The binder covers a shallow surface on ATP phosphoribosyltransferase from Pezizomycotina, formed by two helical stretches rich in small residues and by neighbouring loops.

Target sequence: MAAALQRFTLIFYAPTSAVAACKSAIFSAGAGRYPGRGNYTECSWQTLGTGQFRPGDAANPHIGSVGALEEVPEVRVETLCVGEDVVKRAVKALKGAHPYEEPAYHVIKLENY

Starting sequence of the 90-residue minibinder: SGYVKKFIKKMRKELKKAIKRLKELAKKNPDKANSVKLFIAYFRQLVKNMVKRLKEMLKEGKSKEKIKEFQERFAKNFSEKREIILEIVQ

Predicted starting complex, target first:
């Protein structure tokens, strides 16, 4: 039986300068591929916004200073991952290409309606 | 500070090695040439930001211990990222 693979949405946040490398890494890992007739690849959606954070004492901030509230332009990217193996590889690839030591990201299971 | 300068020189040498390897892989895998350009730019920026951060830490009067902790974390993270990216483009 060829069971339907679990689908996920991978969401991550990155500085505008880092988005292209992060997308290239996760697409190389298999994210952004739709199985339909069109065989679309490198699929994602993104929006520019403002990220906010305050680095703690133990942080090694890529941007900002420990203890200071920071607001920086960031891009929220979302993309489809079909299969648990794909989303696991995509998260690893994201960490490889993301400028932060602890990138902000979410993995959401999708229903098959 | 000599130890900071020595570390920067070391990491710039590691960057050159990573770029050379990525360019070799791009020749073997031409369909990955655009991705390799993005990854080279990424690694260059990582090192540039590291240099900027080290200079800021010196100006802020951070202890030698704190600066060495940053250096060790950066070197480890750079090596891990290099391994992940090289595997992606092979």
């Amino acid at each position: 039986m060829a069971a339907a693979l679990q689908r996920f949405t991978l969401i991550f946040y990155a500085p505008t300068s880092a988005v292209a490398a992060c997308k290239s890494a996760i697409f190389s890992a298999g994210a952004g591929r739709y199985p339909g007739r069109g065989n679309y690849t490198e699929c994602s959606w993104q929006t520019l916004g403002t990220g906010q954070f305050r680095p703690g004492d133990a942080a090694n901030p890529h941007i900002g200073s420990v203890g200071a509230l920071e607001e920086v332009p960031e891009v929220r990217v979302e993309t489809l991952c079909v299969g648990e193996d794909v989303v696991k590889r995509a998260v690893k690839a994201l960490k490889g290409a993301h400028p932060y030591e602890e990138p902000a990201y979410h993995v959401i299971k999708l229903e098959n309606y | 500070s000599g130890y900071v300068k020595k570390f920067i020189k070391k990491m710039r040498k590691e960057l050159k090695k990573a770029i050379k390897r990525l360019k070799e892989l791009a020749k073997k895998n031409p369909d990955k040439a655009n991705s390799v350009k993005l990854f080279i730019a990424y690694f260059r920026q990582l090192v540039k930001n590291m240099v900027k951060r080290l200079k800021e830490m010196l100006k802020e009067g951070k202890s030698k211990e704190k600066i060495k902790e940053f250096q060790e974390r950066f070197a480890k993270n750079f090596s891990e990222k290099r391994e992940i990216i090289l595997e992606i483009v092979q």

The binder's second and third helices lie across target residues Ala20 to Ala29 and Lys92 to Ala97, reaching the loops at Asn60 to His62 and His98 to Glu101. All structures and binding effects here are computed, and none comes from a laboratory measurement. Each variant is made from the parent, the best design so far, and compared with it.

## Arg73Lys and Ile84Arg

The variant with Arg73Lys and Ile84Arg has much lower predicted affinity than the starting design. On the binder's third helix, Arg73 forms a salt bridge with target Glu101, hydrogen-bonds to the Ala58 backbone and touches Asn60, while Ile84 rests on target Lys92 and Gly96. The variant cannot be placed reliably. Arg84 would bring positive charge beside Lys92, but either substitution could be responsible.

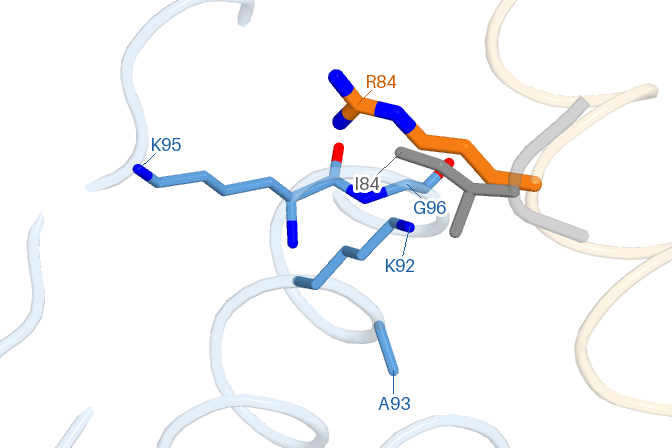
Ile84Arg near target Lys92, Lys95 and Gly96, with the old side chain gray, the new one orange and target residues blue. Here and below, any dashes link polar atoms that lie close in one sampled model; some don't hold up in repeat predictions, and the text doesn't count them.

## Glu87Arg

As far as predicted binding goes, Glu87Arg is strongly detrimental. Binder Glu87 only grazes target Lys92, yet replacing it leaves no dependable model of the complex. Charges act at a distance, so turning attraction to Lys92 into repulsion is a plausible cause.

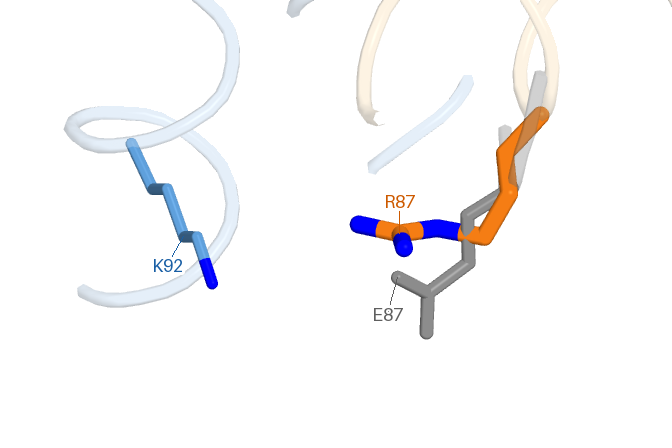
Glu87Arg beside target Lys92.

## Ser35His and Arg73Asn

Carrying Ser35His and Arg73Asn, the modelled complex appears far less stable than the parent's. Ser35, on the binder's second helix, normally hydrogen-bonds to target Ser24. Histidine may be too bulky there, and Asn73 has no charge to offer Glu101. With the binding mode now uncertain, I cannot separate the two effects.

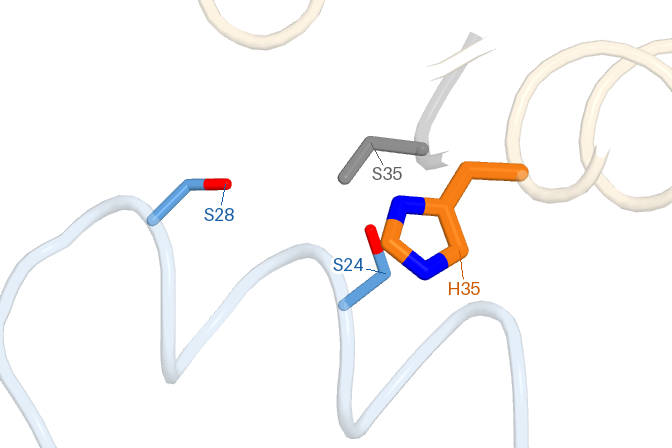
Ser35His with target Ser24 and Ser28.

## Arg73Lys

With Arg73Lys alone, the binder is predicted to associate less readily than the parent, and its position on the target is uncertain. Lysine keeps the charge, so the loss suggests that arginine's longer reach and broad guanidinium group help it engage target Glu101 and the Ala58 backbone together.

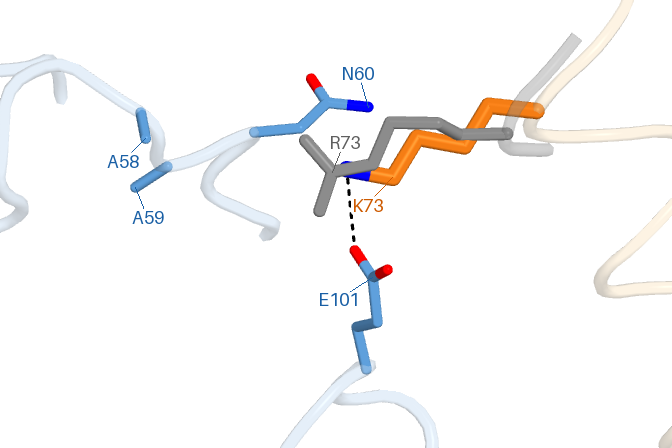
Arg73Lys with target Ala58, Asn60 and Glu101.

## Tyr42Phe

Tyr42Phe brings a large predicted gain in complex formation. Tyr42, on the second helix, lies against target Gly96, Ala97 and His98 and hydrogen-bonds to their backbone. Phe42 gives up those bonds and the Gly96 contact, stays against Ala97 and His98, and reaches Pro99. Burying a hydroxyl means stripping away its water, and the bonds may not have repaid that cost; a plain ring may also sit better against proline. This variant becomes the parent.

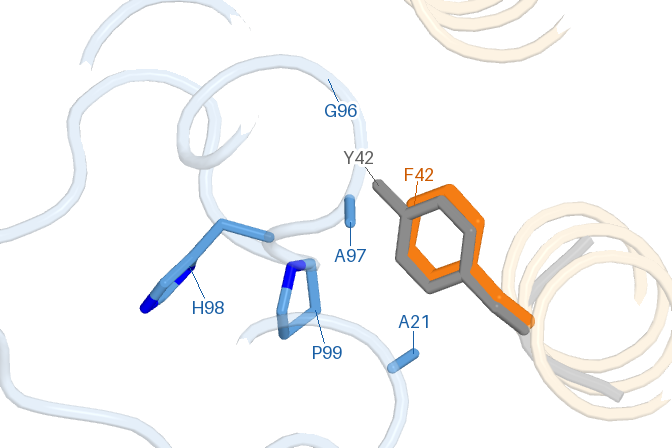
Tyr42Phe among target Ala21, Gly96, Ala97, His98 and Pro99.

## Ser35His and Lys81Glu

Together, Ser35His and Lys81Glu badly hurt predicted binding. In the parent, third-helix Lys81 lies over target Gly96 and hydrogen-bonds to the backbone of Lys95 and His98. Carbonyls at the end of a helix welcome a positive group, and glutamate cannot donate to them. The variant has no trustworthy placement, though, and disturbing the bond from Ser35 to target Ser24 could also contribute.

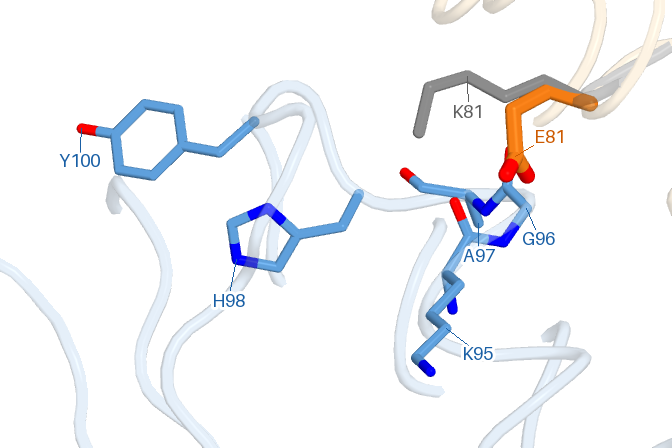
Lys81Glu near target Lys95, Gly96 and His98, with the variant laid onto the parent's pose.

## Phe39Ser

The Phe39Ser variant has far lower computed affinity than the parent. Phe39, on the second helix, covers target Ala21, Ser24 and Ala25. Such small residues leave the binder to supply the bulk, and serine probably leaves a gap. No well-defined complex emerges.

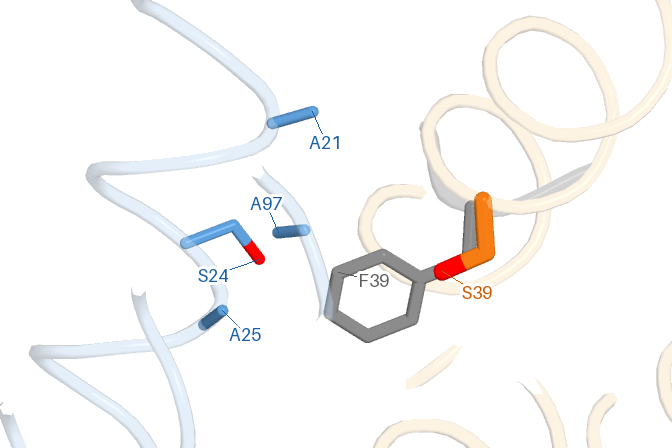
Phe39Ser facing target Ala21, Ser24, Ala25 and Ala97.

## Ile84Leu

For predicted binding, Ile84Leu is detrimental. Leu84 keeps isoleucine's contact with target Gly96 but loses Lys92, and the salt bridge that binder Glu87 makes with Lys92 in this parent also goes. The two side chains are equal in size and similarly nonpolar, which points to shape as the difference.

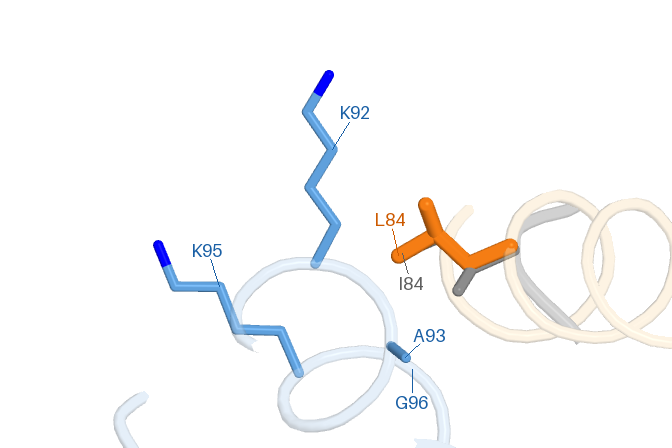
Ile84Leu with target Lys92, Ala93 and Gly96.

## Ile84Gln

With Ile84Gln, the predicted complex looks much less stable than the parent's, and its arrangement is unresolved. A flexible, polar amide is probably a poor substitute for isoleucine against target Gly96 and the hydrocarbon stem of Lys92.

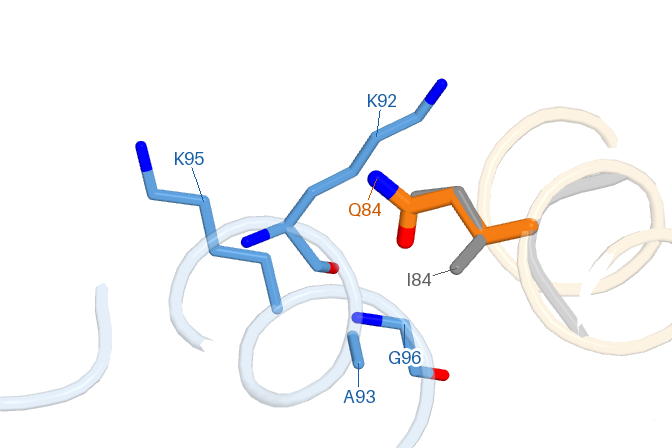
Ile84Gln near target Lys92 and Gly96, with the variant superposed on the parent's pose.

## Leu38Asn

The Leu38Asn variant is expected to associate about as readily as the parent. On the second helix, Asn38 keeps leucine's contacts with target Ala20 and Ala21 and hydrogen-bonds to Ser24, while binder Ser35 loses its own bond to Ser24. Binder Phe42, Leu46 and Asn49 pick up target Ala21, Pro99 and His62, respectively, to no net benefit. One hydrogen bond seems to replace another, and the parent keeps Leu38.

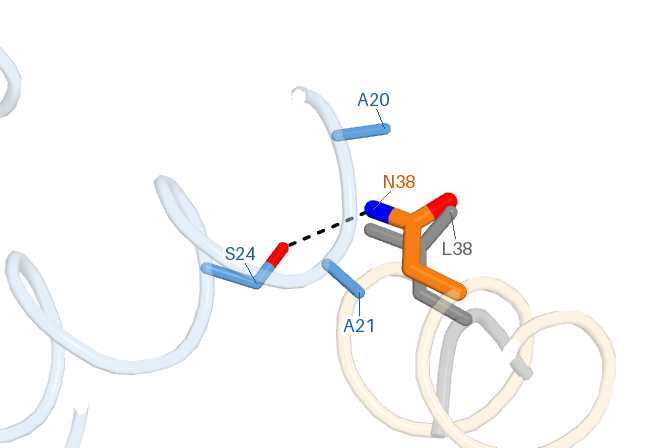
Leu38Asn with target Ala20, Ala21 and Ser24.

## Leu38Met and Lys81Ala

Combining Leu38Met and Lys81Ala causes a large loss in computed binding, with no credible placement of the binder. Alanine cannot reproduce Lys81's bonds to the backbone of target Lys95 and His98. That is a reasonable suspect, although methionine might also fit poorly over Ala20 and Ala21.

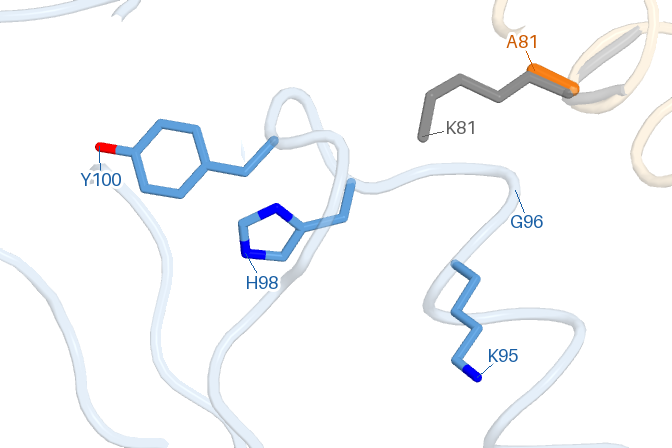
Lys81Ala near target Lys95, Gly96 and His98, with the variant overlaid on the parent's pose.

## Phe70Leu and Lys81Trp

Phe70Leu with Lys81Trp severely hurts predicted binding and leaves the complex ill defined. Third-helix Phe70 touched target Asn60 in the starting design but has no lasting contact in this parent. I therefore suspect Trp81, a large uncharged ring where lysine met the target backbone, though Leu70 might disturb the binder itself.

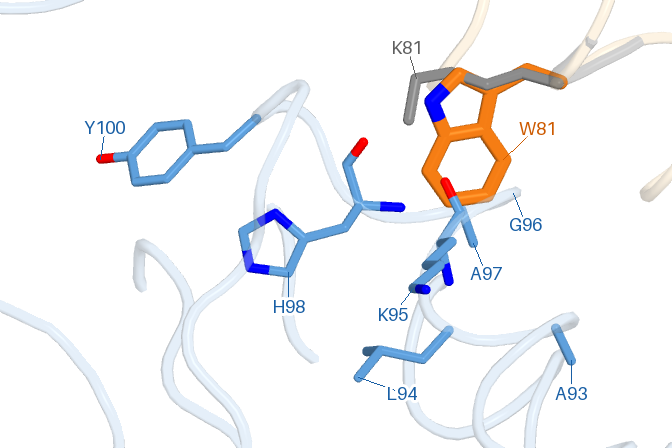
Lys81Trp against target Ala93 to His98 and Tyr100, with the variant laid onto the parent's pose.

## Arg53Lys and Phe70His

The variant with Arg53Lys and Phe70His is similar to the parent in predicted affinity. Second-helix Arg53 only brushes target Pro61, whereas Lys53 hydrogen-bonds to the Gly64 backbone. His70 touches and hydrogen-bonds to target Asn60, binder Leu46 meets Pro99, and binder Asn49 bonds to His62. These additions, largely polar loop contacts, may do little more than replace water. Neither substitution is kept.

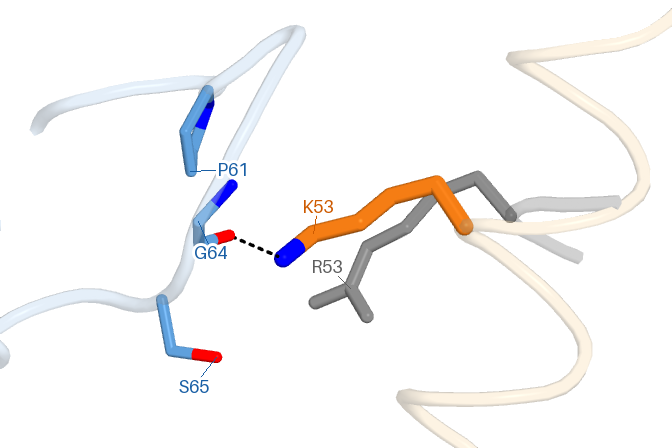
Arg53Lys with target Pro61, Gly64 and Ser65.

## Asn49Asp and Ile88Leu

In the binding prediction, Asn49Asp with Ile88Leu is beneficial. Asn49, on the second helix, has no stable target contact in the parent, while Asp49 settles against His62. On the third helix, Leu88 retains isoleucine's contacts with target Ala25 and Ala93 and extends to Ser28 and Ala29. Leucine, branching farther from the backbone, may span the two target helices better, and a carboxylate may suit histidine. The credit belongs to the pair, and both pass into the new parent.

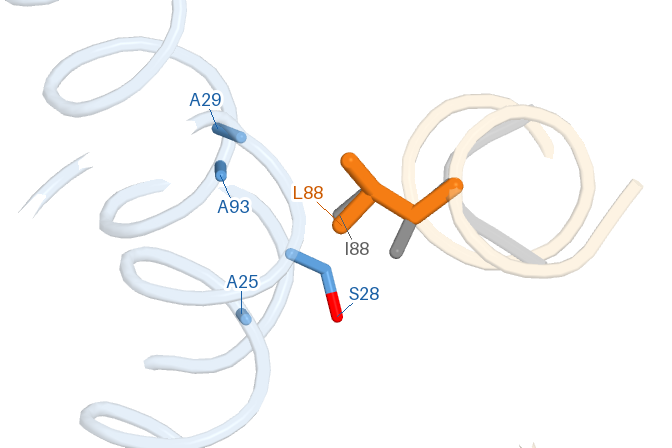
Ile88Leu among target Ala25, Ser28, Ala29 and Ala93.

## Leu38Val and Ile84Leu

Carrying Leu38Val and Ile84Leu, the computed complex appears much less stable than the parent's. Val38 still touches target Ala20 and Ala21, and Leu84 still touches Lys92 and Gly96. Binder Phe42, Leu46 and Arg73 even gain contacts with Ala21, Pro99 and the Ala58 backbone, respectively. The contacts do not explain the drop, although Ile84Leu was already unfavorable by itself.

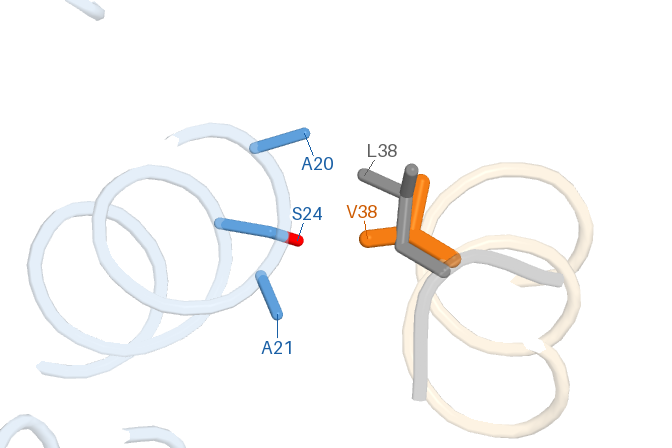
Leu38Val with target Ala20, Ala21 and Ser24.

## Phe70Tyr

With Phe70Tyr, the binder is predicted to associate about as readily as the parent. Phe70 just skims target Asn60, and Tyr70 finds no consistent partner. The extra hydroxyl probably sits outside the working interface, and it is not retained.

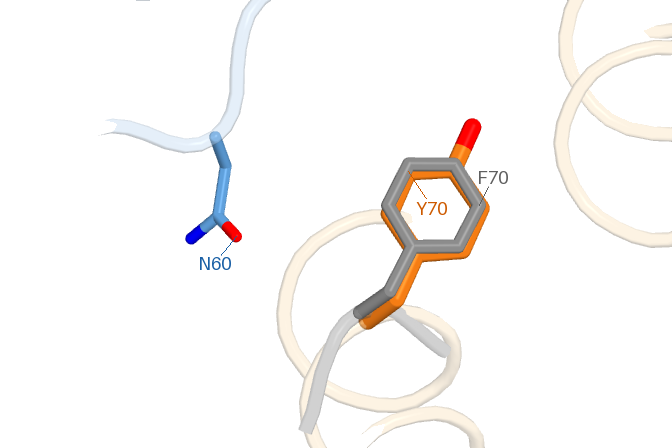
Phe70Tyr near target Asn60.

## Leu38Asn and Phe70Tyr

Pairing Leu38Asn with Phe70Tyr makes no real difference to predicted complex formation. Asn38 stays on target Ala20 and Ala21 and again takes over the Ser24 hydrogen bond from binder Ser35. Tyr70 now rests against Asn60 and binder Phe42 reaches Ala21, but these apparently add little. The parent stands.

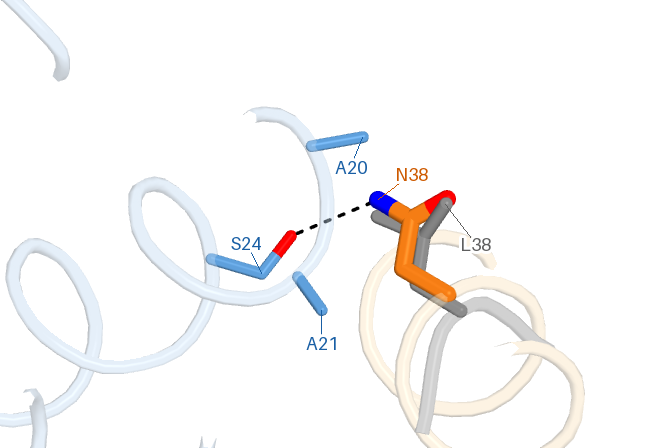
Leu38Asn beside target Ala20, Ala21 and Ser24.

## Ile84Asp

Ile84Asp greatly hurts modelled binding. Asp84 stays against target Lys92 and forms a salt bridge with it, but loses Gly96. Binder Leu46 gains Pro99, and Arg73 bonds to the Ala58 backbone. I infer that the new ion pair cannot make up for removing isoleucine's nonpolar cover from this helix.

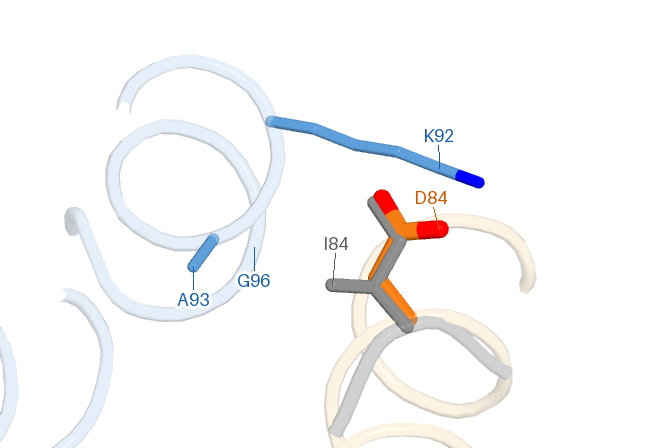
Ile84Asp with target Lys92, Ala93 and Gly96.

## Leu38Asn and Glu80Lys

The variant with Leu38Asn and Glu80Lys has about the same predicted affinity as the parent. Asn38 keeps target Ala20 and replaces binder Ser35 as the partner of Ser24, while Ala21 loses residue 38 and gains binder Phe42. Neither glutamate nor lysine at third-helix position 80 engages the target steadily, which probably explains why the charge reversal is tolerated. Neither substitution goes forward.

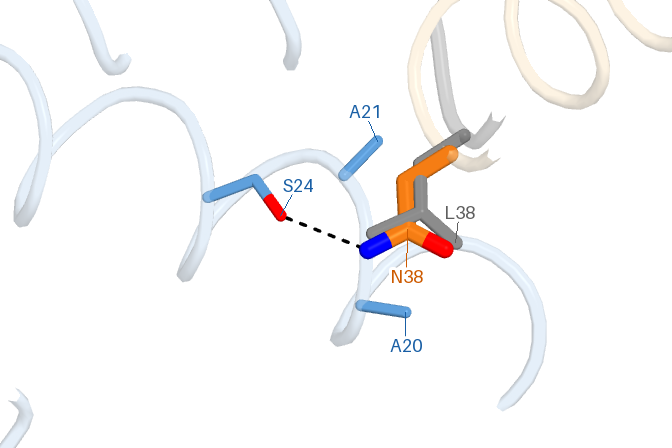
Leu38Asn facing target Ala20, Ala21 and Ser24.

## The resulting design

The best design carries Tyr42Phe, Asn49Asp and Ile88Leu. It is predicted to bind far better than the starting design, and its interface is modelled with confidence.

Final sequence: SGYVKKFIKKMRKELKKAIKRLKELAKKNPDKANSVKLFIAFFRQLVKDMVKRLKEMLKEGKSKEKIKEFQERFAKNFSEKREIILELVQ

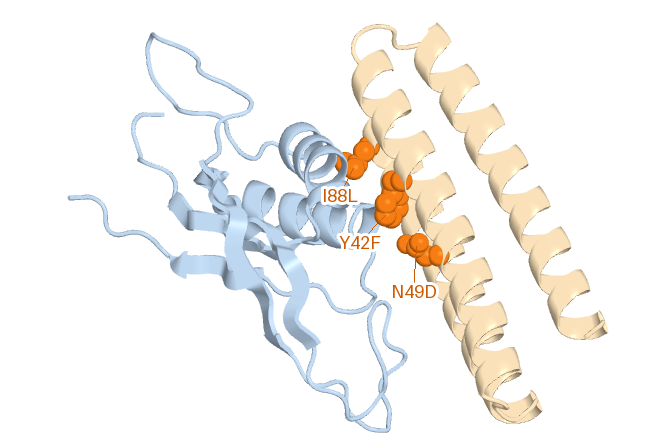
The whole final complex, with the target pale blue, the binder pale orange and the side chains that differ from the start as orange spheres.

## What this target wants

The predictions favor well-fitted nonpolar side chains over the target's alanine- and glycine-rich surface: binder Phe39 on Ala21, Ser24 and Ala25, Phe42 on Ala97 to Pro99, and Ile84 on Lys92 and Gly96. Ile85 also covers Gly96 and Ala97, but was never varied. Leu88 between the target helices and Asp49 at His62 are favored as a pair.

Around these, the models favor Arg73 facing target Glu101 and Glu87 facing Lys92. Lys81 against the target backbone and a small Ser35 by Ser24 look worth keeping, though neither was changed alone. There is more freedom at binder positions 53, 70 and 80, and position 38 accepts leucine or asparagine.

The predictions argue against a small polar residue at binder position 39, a hydroxyl on the ring at 42, a positive charge at 87, and even conservative replacements for Arg73 or Ile84. On this surface, an extra hydrogen bond or salt bridge does not by itself improve predicted binding.